# Substitutions in a nanobody directed at a bacterial nucleotidyltransferase domain

A binder at this site has to cover a patch of aromatic and aliphatic side chains while accommodating the carboxylates along one edge, a histidine and some exposed backbone. Burying nonpolar surface is generally favorable, but burying a polar group without a partner has a price. The target is a bacterial nucleotidyltransferase domain-containing protein, and the binder is a nanobody. Every structure and outcome here is computed, with no laboratory measurement behind it.

Target sequence: MKAIPLPPITDEVIHQVRDRIVEAVHPEQIWLFGSAARGKTREGSDLDLLVVMDLPEGVSHYAQAAKIHSLFRDLLVPMDIIVMPPEEFARWHSTPGHIARIATRDGVLLHG

Starting nanobody: QVQLVESGGGLVQAGGSLRLSCAASGFTVSGNWMYWYRQAPGKEREWVAAILGSGGRTRYADSVKGRFTISRDNAKNTVYLQMNSLKPEDTAVYYCNVLRFEAGSGNKDYWGQGTQVTVSA

Computed backbone of the complex, before any changes:
């Protein structure tokens, strides 16, 4: 196996990511979900984030997620970032199969 | 343990007003995101309003924006829904809801029993 090992995801890394997002976009909430939220931060684990915030005028969910992702060019941490307006989160947080519920079922509330 | 109890429902004429209450126990409403949902007969439950824990900002479904106001009274540990300019289509059972983050035990989605609102034409 010749793959370069990814660094472990630590609480310090998670808090750094949280703080940068808060400073940059001032979200209503940030949820950590997936393996990192369950404390299973093994080699190759992704940092899965749901960022609940209003979208700036004319900015798609995908464009906002890409902007947030770009804050971390200096980190070697694989990330999946989902952006969702508070109204959509409220609509779907209790709906089985919806990402809002999936992210919050066993997720950790980092901010909000 | 955690309980949500809605009250204040009833029969009201179109154009009228009604205030619903959601008394919470087992946690404090301050700092938690609290929601109102409603369900009309034969329809799926739909979100109506939310009060967001951080800063207490409010959000509303388009169908009620400008007519309904969500608020809370931390001293009474109670969330309210003030409903003005009521329409027959607002007829539903209204539910209070909270999604609580509970470290170590997983997150919990708590619902009240509901209170009936009937708006006559």
């Amino acid at each position: 196996m010749k793959a370069i090992p990814l660094p472990p995801i630590t609480d310090e890394v998670i808090h750094q990511v949280r703080d940068r997002i808060v400073e940059a976009v001032h979200p209503e909430q940030i949820w950590l979900f997936g393996s990192a939220a369950r404390g299973k931060t093994r080699e190759g684990s992704d940092l899965d984030l749901l960022v609940v915030m209003d979208l700036p005028e004319g900015v798609s969910h995908y464009a906002q997620a890409a902007k947030i992702h770009s804050l971390f060019r200096d980190l070697l941490v694989p990330m999946d970032i989902i952006v969702m307006p508070p109204e959509e989160f409220a609509r779907w947080h209790s709906t089985p199969g919806h990402i809002a519920r999936i992210a919050t079922r066993d997720g950790v509330l980092l901010h909000g | 343990q955690v309980q949500l109890v809605e009250s204040g429902g009833g029969l009201v004429q179109a154009g009228g007003s009604l205030r619903l209450s959601c008394a919470a126990s087992g946690f404090t409403v301050s700092g938690n995101w609290m929601y109102w949902y409603r369900q009309a007969p034969g329809k799926e439950r739909e979100w109506v309003a939310a009060i967001l824990g951080s800063g207490g900002r409010t959000r509303y479904a388009d169908s009620v924006k400008g007519r309904f106001t969500i608020s809370r009274d931390n001293a009474k540990n109670t969330v309210y829904l003030q409903m003005n300019s009521l329409k027959p289509e607002d007829t539903a059972v209204y539910y209070c809801n909270v999604l609580r983050f509970e470290a170590g035990s997983g997150n919990k989605d708590y619902w009240g029993q509901g209170t009936q609102v009937t708006v006559s034409a």

Numbering runs sequentially along each chain rather than following an antibody scheme. At the start, the binder's W33, Y35, W47 and L99 rest on a target surface that includes W31, F89, A90 and H93. The binder's R57 and R59 face an acidic edge formed by target E28, D54 and E87, while its Y37 and N97 hydrogen-bond to target H93. Each trial alters the working design, meaning the best one so far, and is compared with it.

## 1. L52Y

L52Y comes out far behind in the prediction. The binder's L52, in CDR2, packs against target E28, whereas the tyrosine variant has no reliable pose. A large, rigid ring may not fit where the leucine lies, and the starting design is kept.

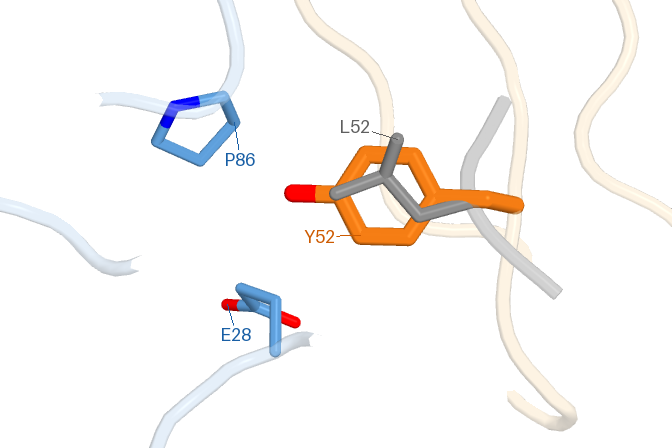
L52Y near target E28 and P86, with the old side chain in gray, the new one in orange and target residues in blue. Dashes in these pictures mark polar contacts in a single prediction; only those that persist from model to model count as bonds in the text.

## 2. N107E

N107E is predicted to weaken binding greatly and is discarded. In CDR3, the binder's asparagine touches target W31 and T104 and hydrogen-bonds to the backbone of target T104 and G107. The model cannot place the glutamate variant with confidence. A negative charge is plausibly costly beside an aromatic ring and backbone carbonyls.

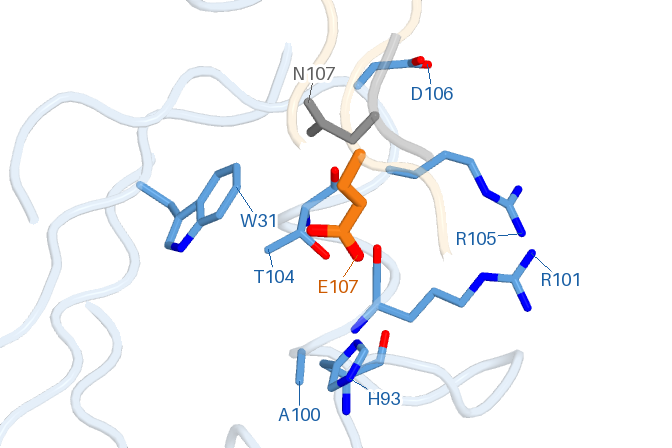
N107E, laid onto the earlier design's pose, with target residues including W31, T104, R105 and D106.

## 3. Y35F

With Y35F, predicted binding is improved. This CDR1 position packs on target A90 and H93 with either ring. The tyrosine hydroxyl has no evident partner on the target, so removing it may spare the cost of stripping water from a polar group. Elsewhere, the binder's R57 gains packing on target E28, and its F101 loses touch with target V108. Y35F enters the working design.

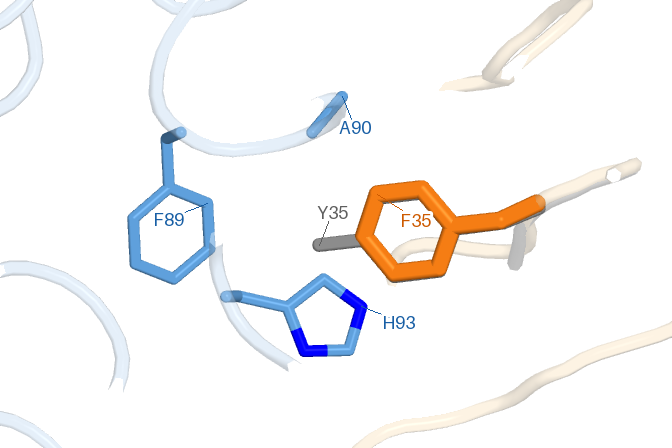
Y35F beside target F89, A90 and H93.

## 4. L99F

L99F is less likely to bind, by the model, and is not retained. The binder's L99 in CDR3 nestles among target W31, F89, H93 and T104. Phenylalanine keeps these contacts except the one with F89, and the binder's F101 now reaches target W31 and V108. Those gains do not compensate, which suggests that the branched leucine fits here better than a flat ring.

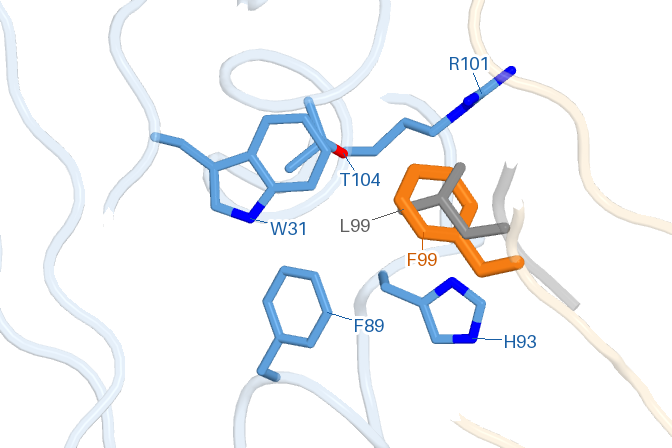
L99F among target W31, F89, H93 and T104.

## 5. F35I/R59Q

Together, F35I/R59Q are predicted to be severely damaging. The binder's F35 packs on target A90 and H93. Its R59, in CDR2, forms salt bridges with target E28, D54 and E87 and lies against P86 and E87. The variant yields no dependable complex, and its failure cannot be assigned to either substitution alone. Both are dropped.

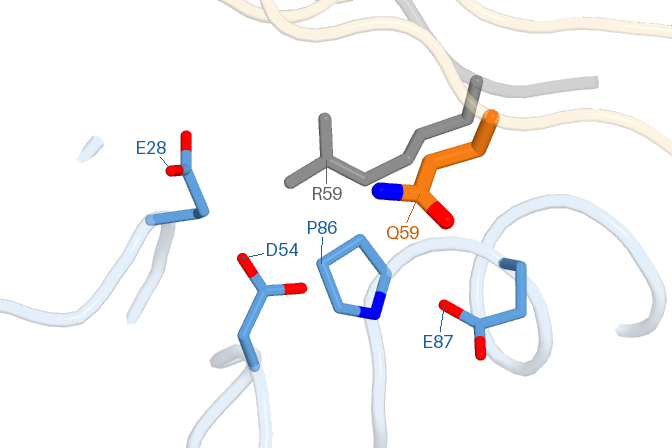
R59Q with target E28, D54, P86 and E87.

## 6. W33I

Predicted binding is reduced by W33I, so the tryptophan stays. From CDR1, the binder's W33 spans target E28, Q29, V52, P86 and F89, while isoleucine reaches only E28 and Q29. The binder picks up contacts from F35 to target F89, from F101 to target V108 and from the G53 backbone to target E28. However, its R57 and R59 lose interactions with E28, and R59 leaves target P86. The broad indole seems to provide coverage that a smaller hydrophobic group cannot.

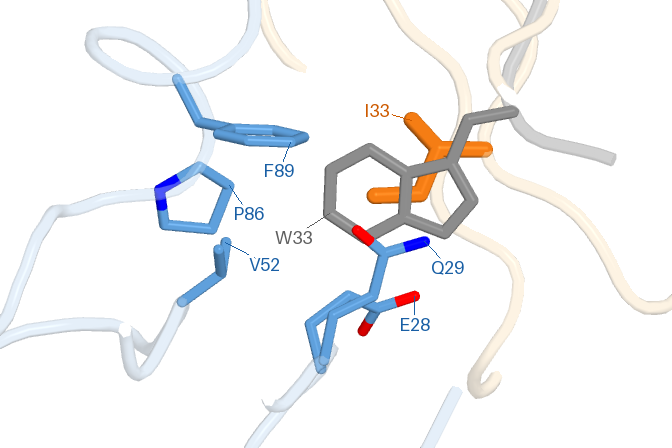
W33I with target E28, Q29, V52, P86 and F89.

## 7. R59S

R59S falls far behind in the prediction and is set aside. No trustworthy pose emerges. Serine has neither the charge for the binder arginine's salt bridges nor the length for its packing on target P86 and E87, so this trial cannot say which loss matters.

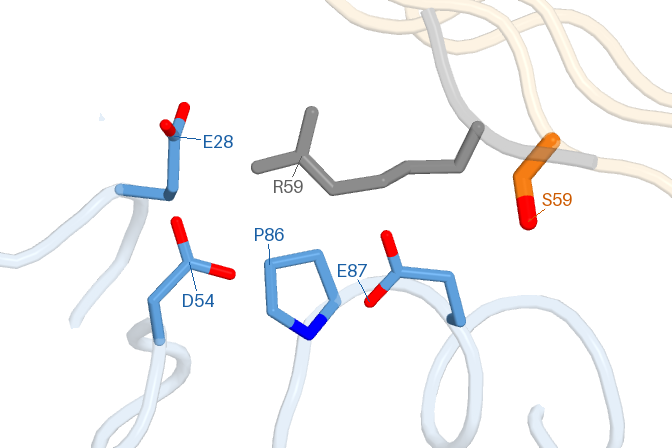
R59S facing target E28, D54, P86 and E87.

## 8. L99N

By the model, L99N is much less likely to bind. Asparagine is close to leucine in size, but it would bring a polar amide to the binder position surrounded by target W31, F89, H93 and T104. The resulting pose is uncertain. Burial of that amide is a likely cost, and leucine remains.

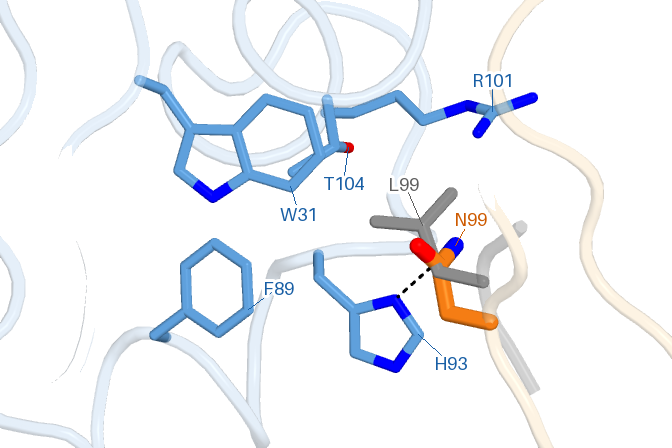
L99N near target W31, F89, H93 and T104.

## 9. L52D

L52D is predicted to weaken binding sharply and is rejected. In the working design, the binder's L52 packs on target E28 and P86. Aspartate would replace that nonpolar contact with a carboxylate next to a glutamate. Repulsion is a reasonable inference, though there is no reliable structure in which to check it.

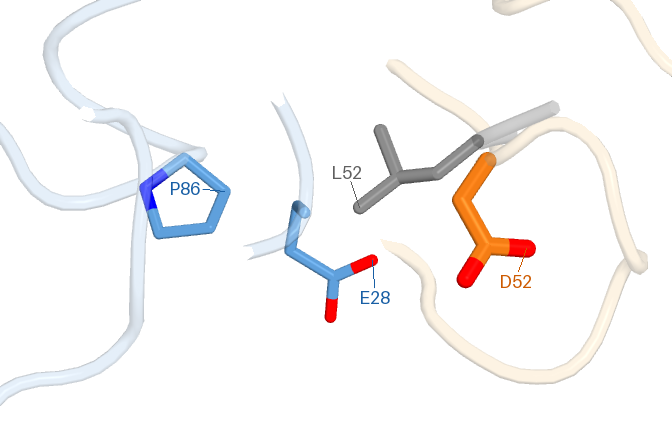
L52D next to target E28 and P86.

## 10. L99K

For L99K, predicted binding is greatly reduced, and the working design is unchanged. The model finds no convincing arrangement with lysine in place of the binder's leucine. As with asparagine, the hollow beside target W31 and F89 appears poorly suited to a group that needs water or a polar partner.

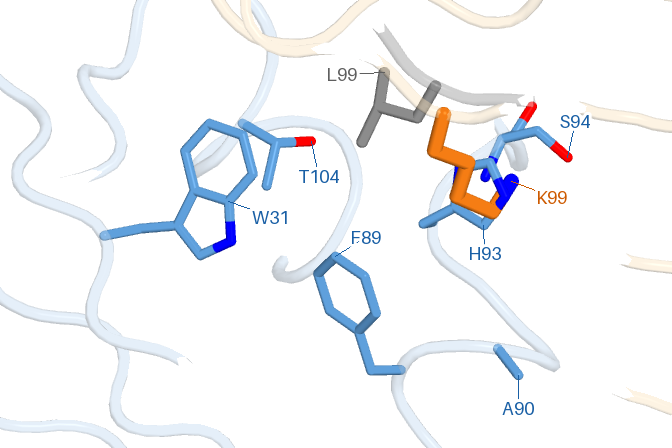
L99K, overlaid on the earlier design's pose, with target residues including W31, F89, H93 and T104.

## 11. L52I

L52I comes out behind in the prediction and is not adopted. The binder's isoleucine packs on target E28 and P86 just as leucine does, so the contacts do not explain the difference. Branching closer to the backbone may suit this position less well, although the penalty is milder than for tyrosine or aspartate.

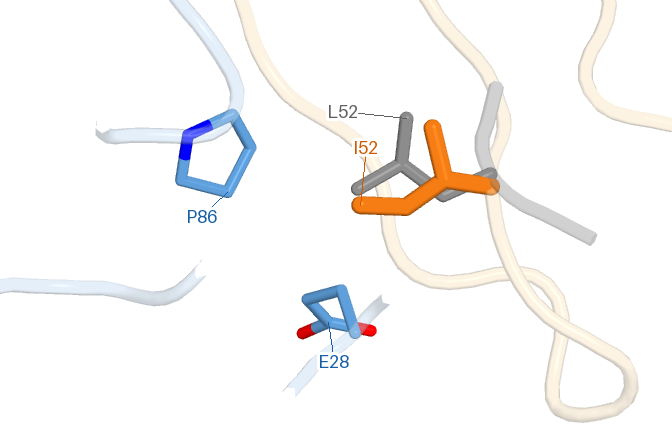
L52I against target E28 and P86.

## 12. A50G

A50G is predicted to be highly damaging, so alanine is retained. The binder's A50, in CDR2, only grazes target A90, yet the glycine variant has no well-defined pose. So faint a contact hardly accounts for the result. The methyl group may support neighboring binder side chains, or glycine may loosen the local backbone.

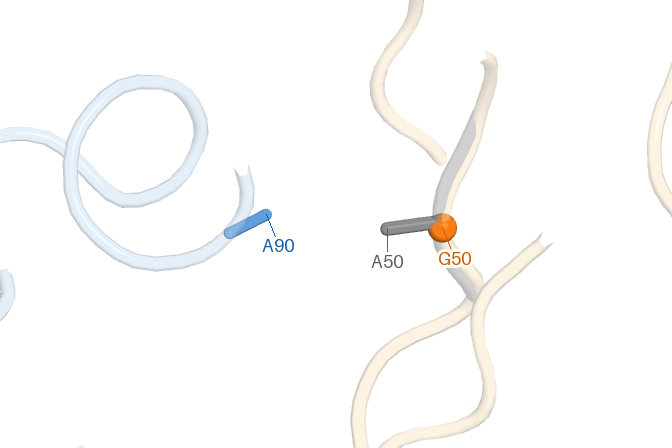
A50G opposite target A90.

## 13. R59K/N97K

The pair R59K/N97K is far less likely to bind, by the model. Lysine preserves the charge of the binder's R59, which faces the acidic edge. In CDR3, the other lysine replaces the short amide of N97, which hydrogen-bonds to target H93. With no dependable pose and both substitutions made at once, the cause is unresolved, and neither is kept.

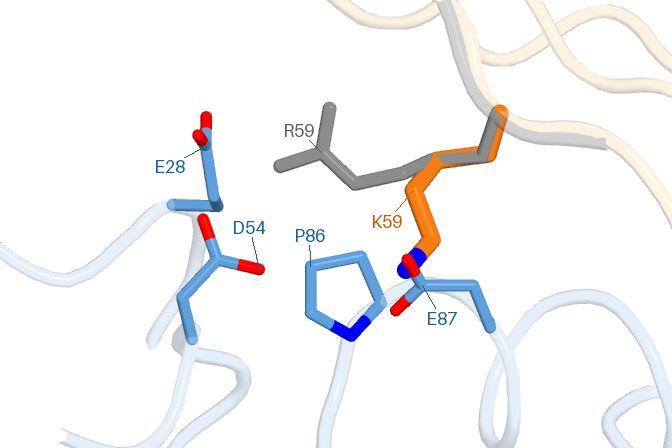
R59K, placed on the earlier design's pose, with target E28, D54, P86 and E87.

## 14. N97D/D109S

N97D/D109S comes out a long way behind in the prediction and is discarded. Beforehand, the binder's N97 hydrogen-bonds to target H93, and its D109, also in CDR3, forms a salt bridge with target R101. The substitutions move a negative charge from position 109 to 97, and the pose becomes unreliable. The new charge, the lost carboxylate or both could be responsible.

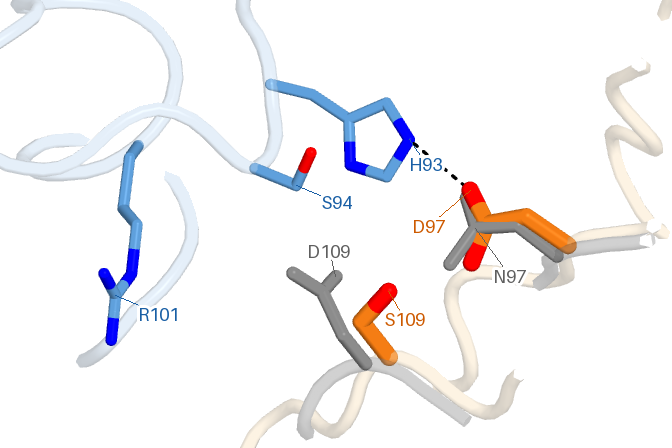
N97D/D109S with target H93, S94 and R101.

## 15. R59Y

R59Y is predicted to weaken binding substantially and is not carried forward. The binder's tyrosine gives up the arginine's salt bridges, but it hydrogen-bonds to target D54 and packs on D54, P86 and E87. The binder's R57 also gains a salt bridge with D54. These plausible contacts do not explain so large a drop, though a stiff ring may sit awkwardly where a flexible chain lay.

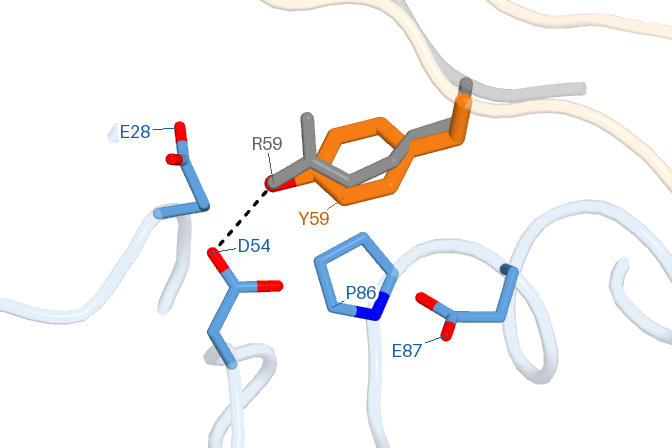
R59Y among target E28, D54, P86 and E87.

## 16. R59M

R59M is predicted to be tolerated, with essentially no change. The binder's methionine forms no salt bridges but still packs on target P86 and E87. Its R57 gains a salt bridge with target D54, and its K108 hydrogen-bonds to the backbone of target G107. Meanwhile, packing is lost between binder W33 and target V52, binder R57 and target E28, and binder N107 and target W31.

Set beside serine and tyrosine, this result suggests that a long, flexible chain matters more at position 59 than charge does, at least with R57 nearby. Since methionine offers no gain, the working design keeps arginine.

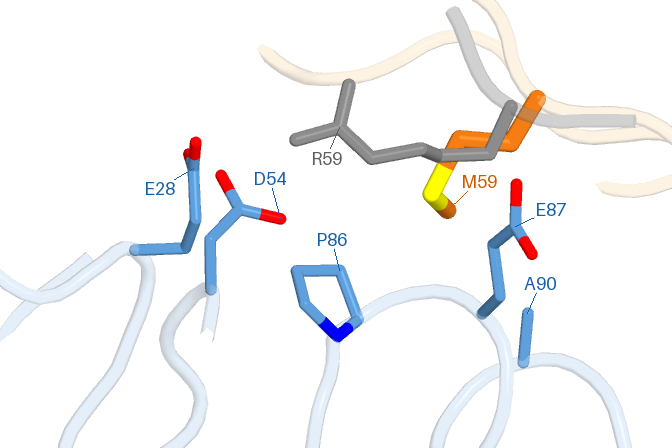
R59M with target E28, D54, P86, E87 and A90.

## 17. F101Y/N107G

F101Y/N107G is predicted to strengthen binding. In the working design's CDR3, F101 has no consistent contact with the target, whereas Y101 packs on target W31, V108 and L109. The binder's G107 gives up the asparagine's side-chain contacts and makes a backbone-to-backbone hydrogen bond with target T104. Glycine may let the loop settle so that the ring reaches the nonpolar patch, but neither substitution is tested alone. Both join the working design.

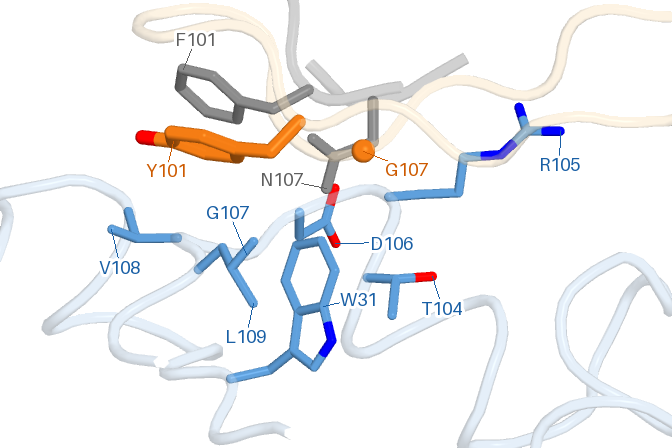
F101Y/N107G with target residues including W31, T104, V108 and L109.

## 18. V29F/G55S

With V29F/G55S, predicted binding is sharply reduced, and both are dropped. The binder's position 29, in CDR1, makes no lasting target contact before or after. In CDR2, S55 adds a hydrogen bond to target E28 where glycine had no steady contact, and the binder's R57 gains a salt bridge with target D54. The contacts therefore fail to explain the loss. Either substitution might strain its own loop.

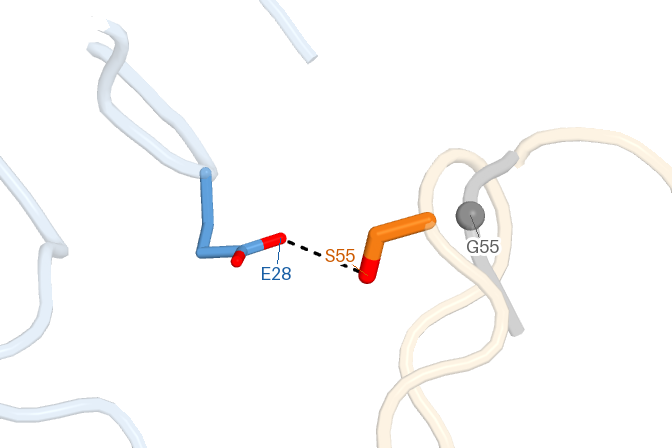
G55S beside target E28.

## 19. D109N

D109N is predicted to be advantageous and enters the working design. By this stage, the binder's D109 hydrogen-bonds to target H93 and no longer shows its salt bridge with target R101. Asparagine keeps the hydrogen bond and adds packing on target S94. A neutral amide is probably easier to bury here than a carboxylate without a charged partner.

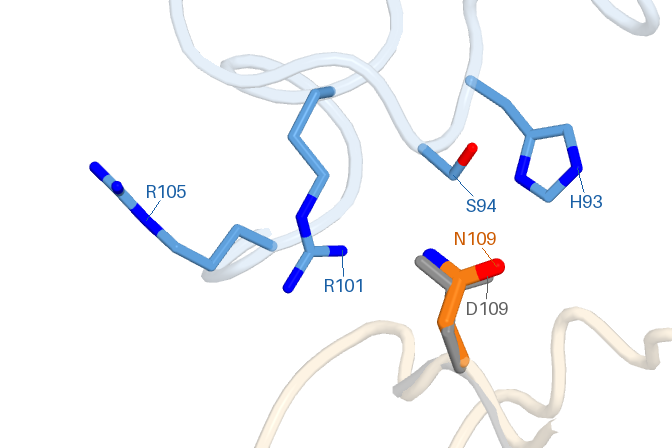
D109N with target H93, S94, R101 and R105.

## The resulting design

The best design carries Y35F/F101Y/N107G/D109N. It comes out far ahead of the starting nanobody in the prediction, and its interface is modelled with confidence.

Final nanobody: QVQLVESGGGLVQAGGSLRLSCAASGFTVSGNWMFWYRQAPGKEREWVAAILGSGGRTRYADSVKGRFTISRDNAKNTVYLQMNSLKPEDTAVYYCNVLRYEAGSGGKNYWGQGTQVTVSA

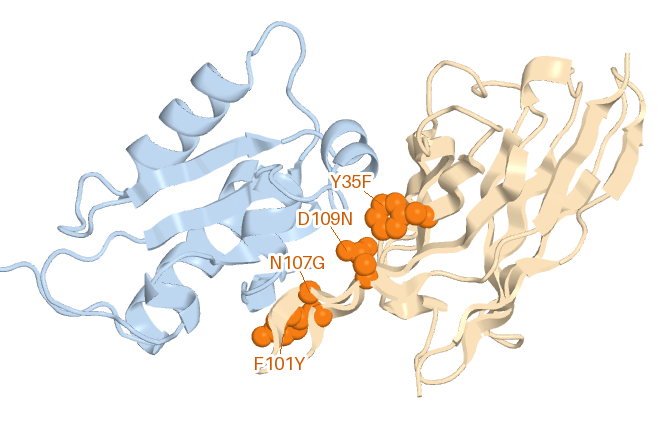
The whole final complex, with the target in pale blue, the binder in pale orange and side chains that differ from the start as orange spheres.

## What this target asks of a binder

The predictions favor a closely fitted nonpolar center. That means a broad tryptophan at binder position 33 over target V52 and F89, phenylalanine at 35 against target A90 and H93, and leucine at 99 beside target F89 and H93. Leucine at 52 and alanine at 50 are also preferred to the alternatives tried. The binder's framework residues W47 and Y37 contact the target around A90, but their importance is untested.

At the acidic edge, the predictions favor a long, flexible side chain at binder position 59, either arginine or methionine, lying along target P86 and E87 with binder R57 close by. Around target H93, the final design offers neutral hydrogen-bonding groups through Y37, N97 and N109. In CDR3, tyrosine at 101 and glycine at 107 are favored as a pair, with the ring on target W31, V108 and L109 and the glycine backbone meeting target R101 and T104.

The model disfavors negative charge at binder positions 52 and 107, polar or charged groups at 99, and aromatic rings at 52, 59 and 99. It also disfavors shrinking position 33 to isoleucine, 50 to glycine or 59 to serine. Extra contacts alone do not ensure better predicted binding at this site, where the fit of each side chain appears to count for more.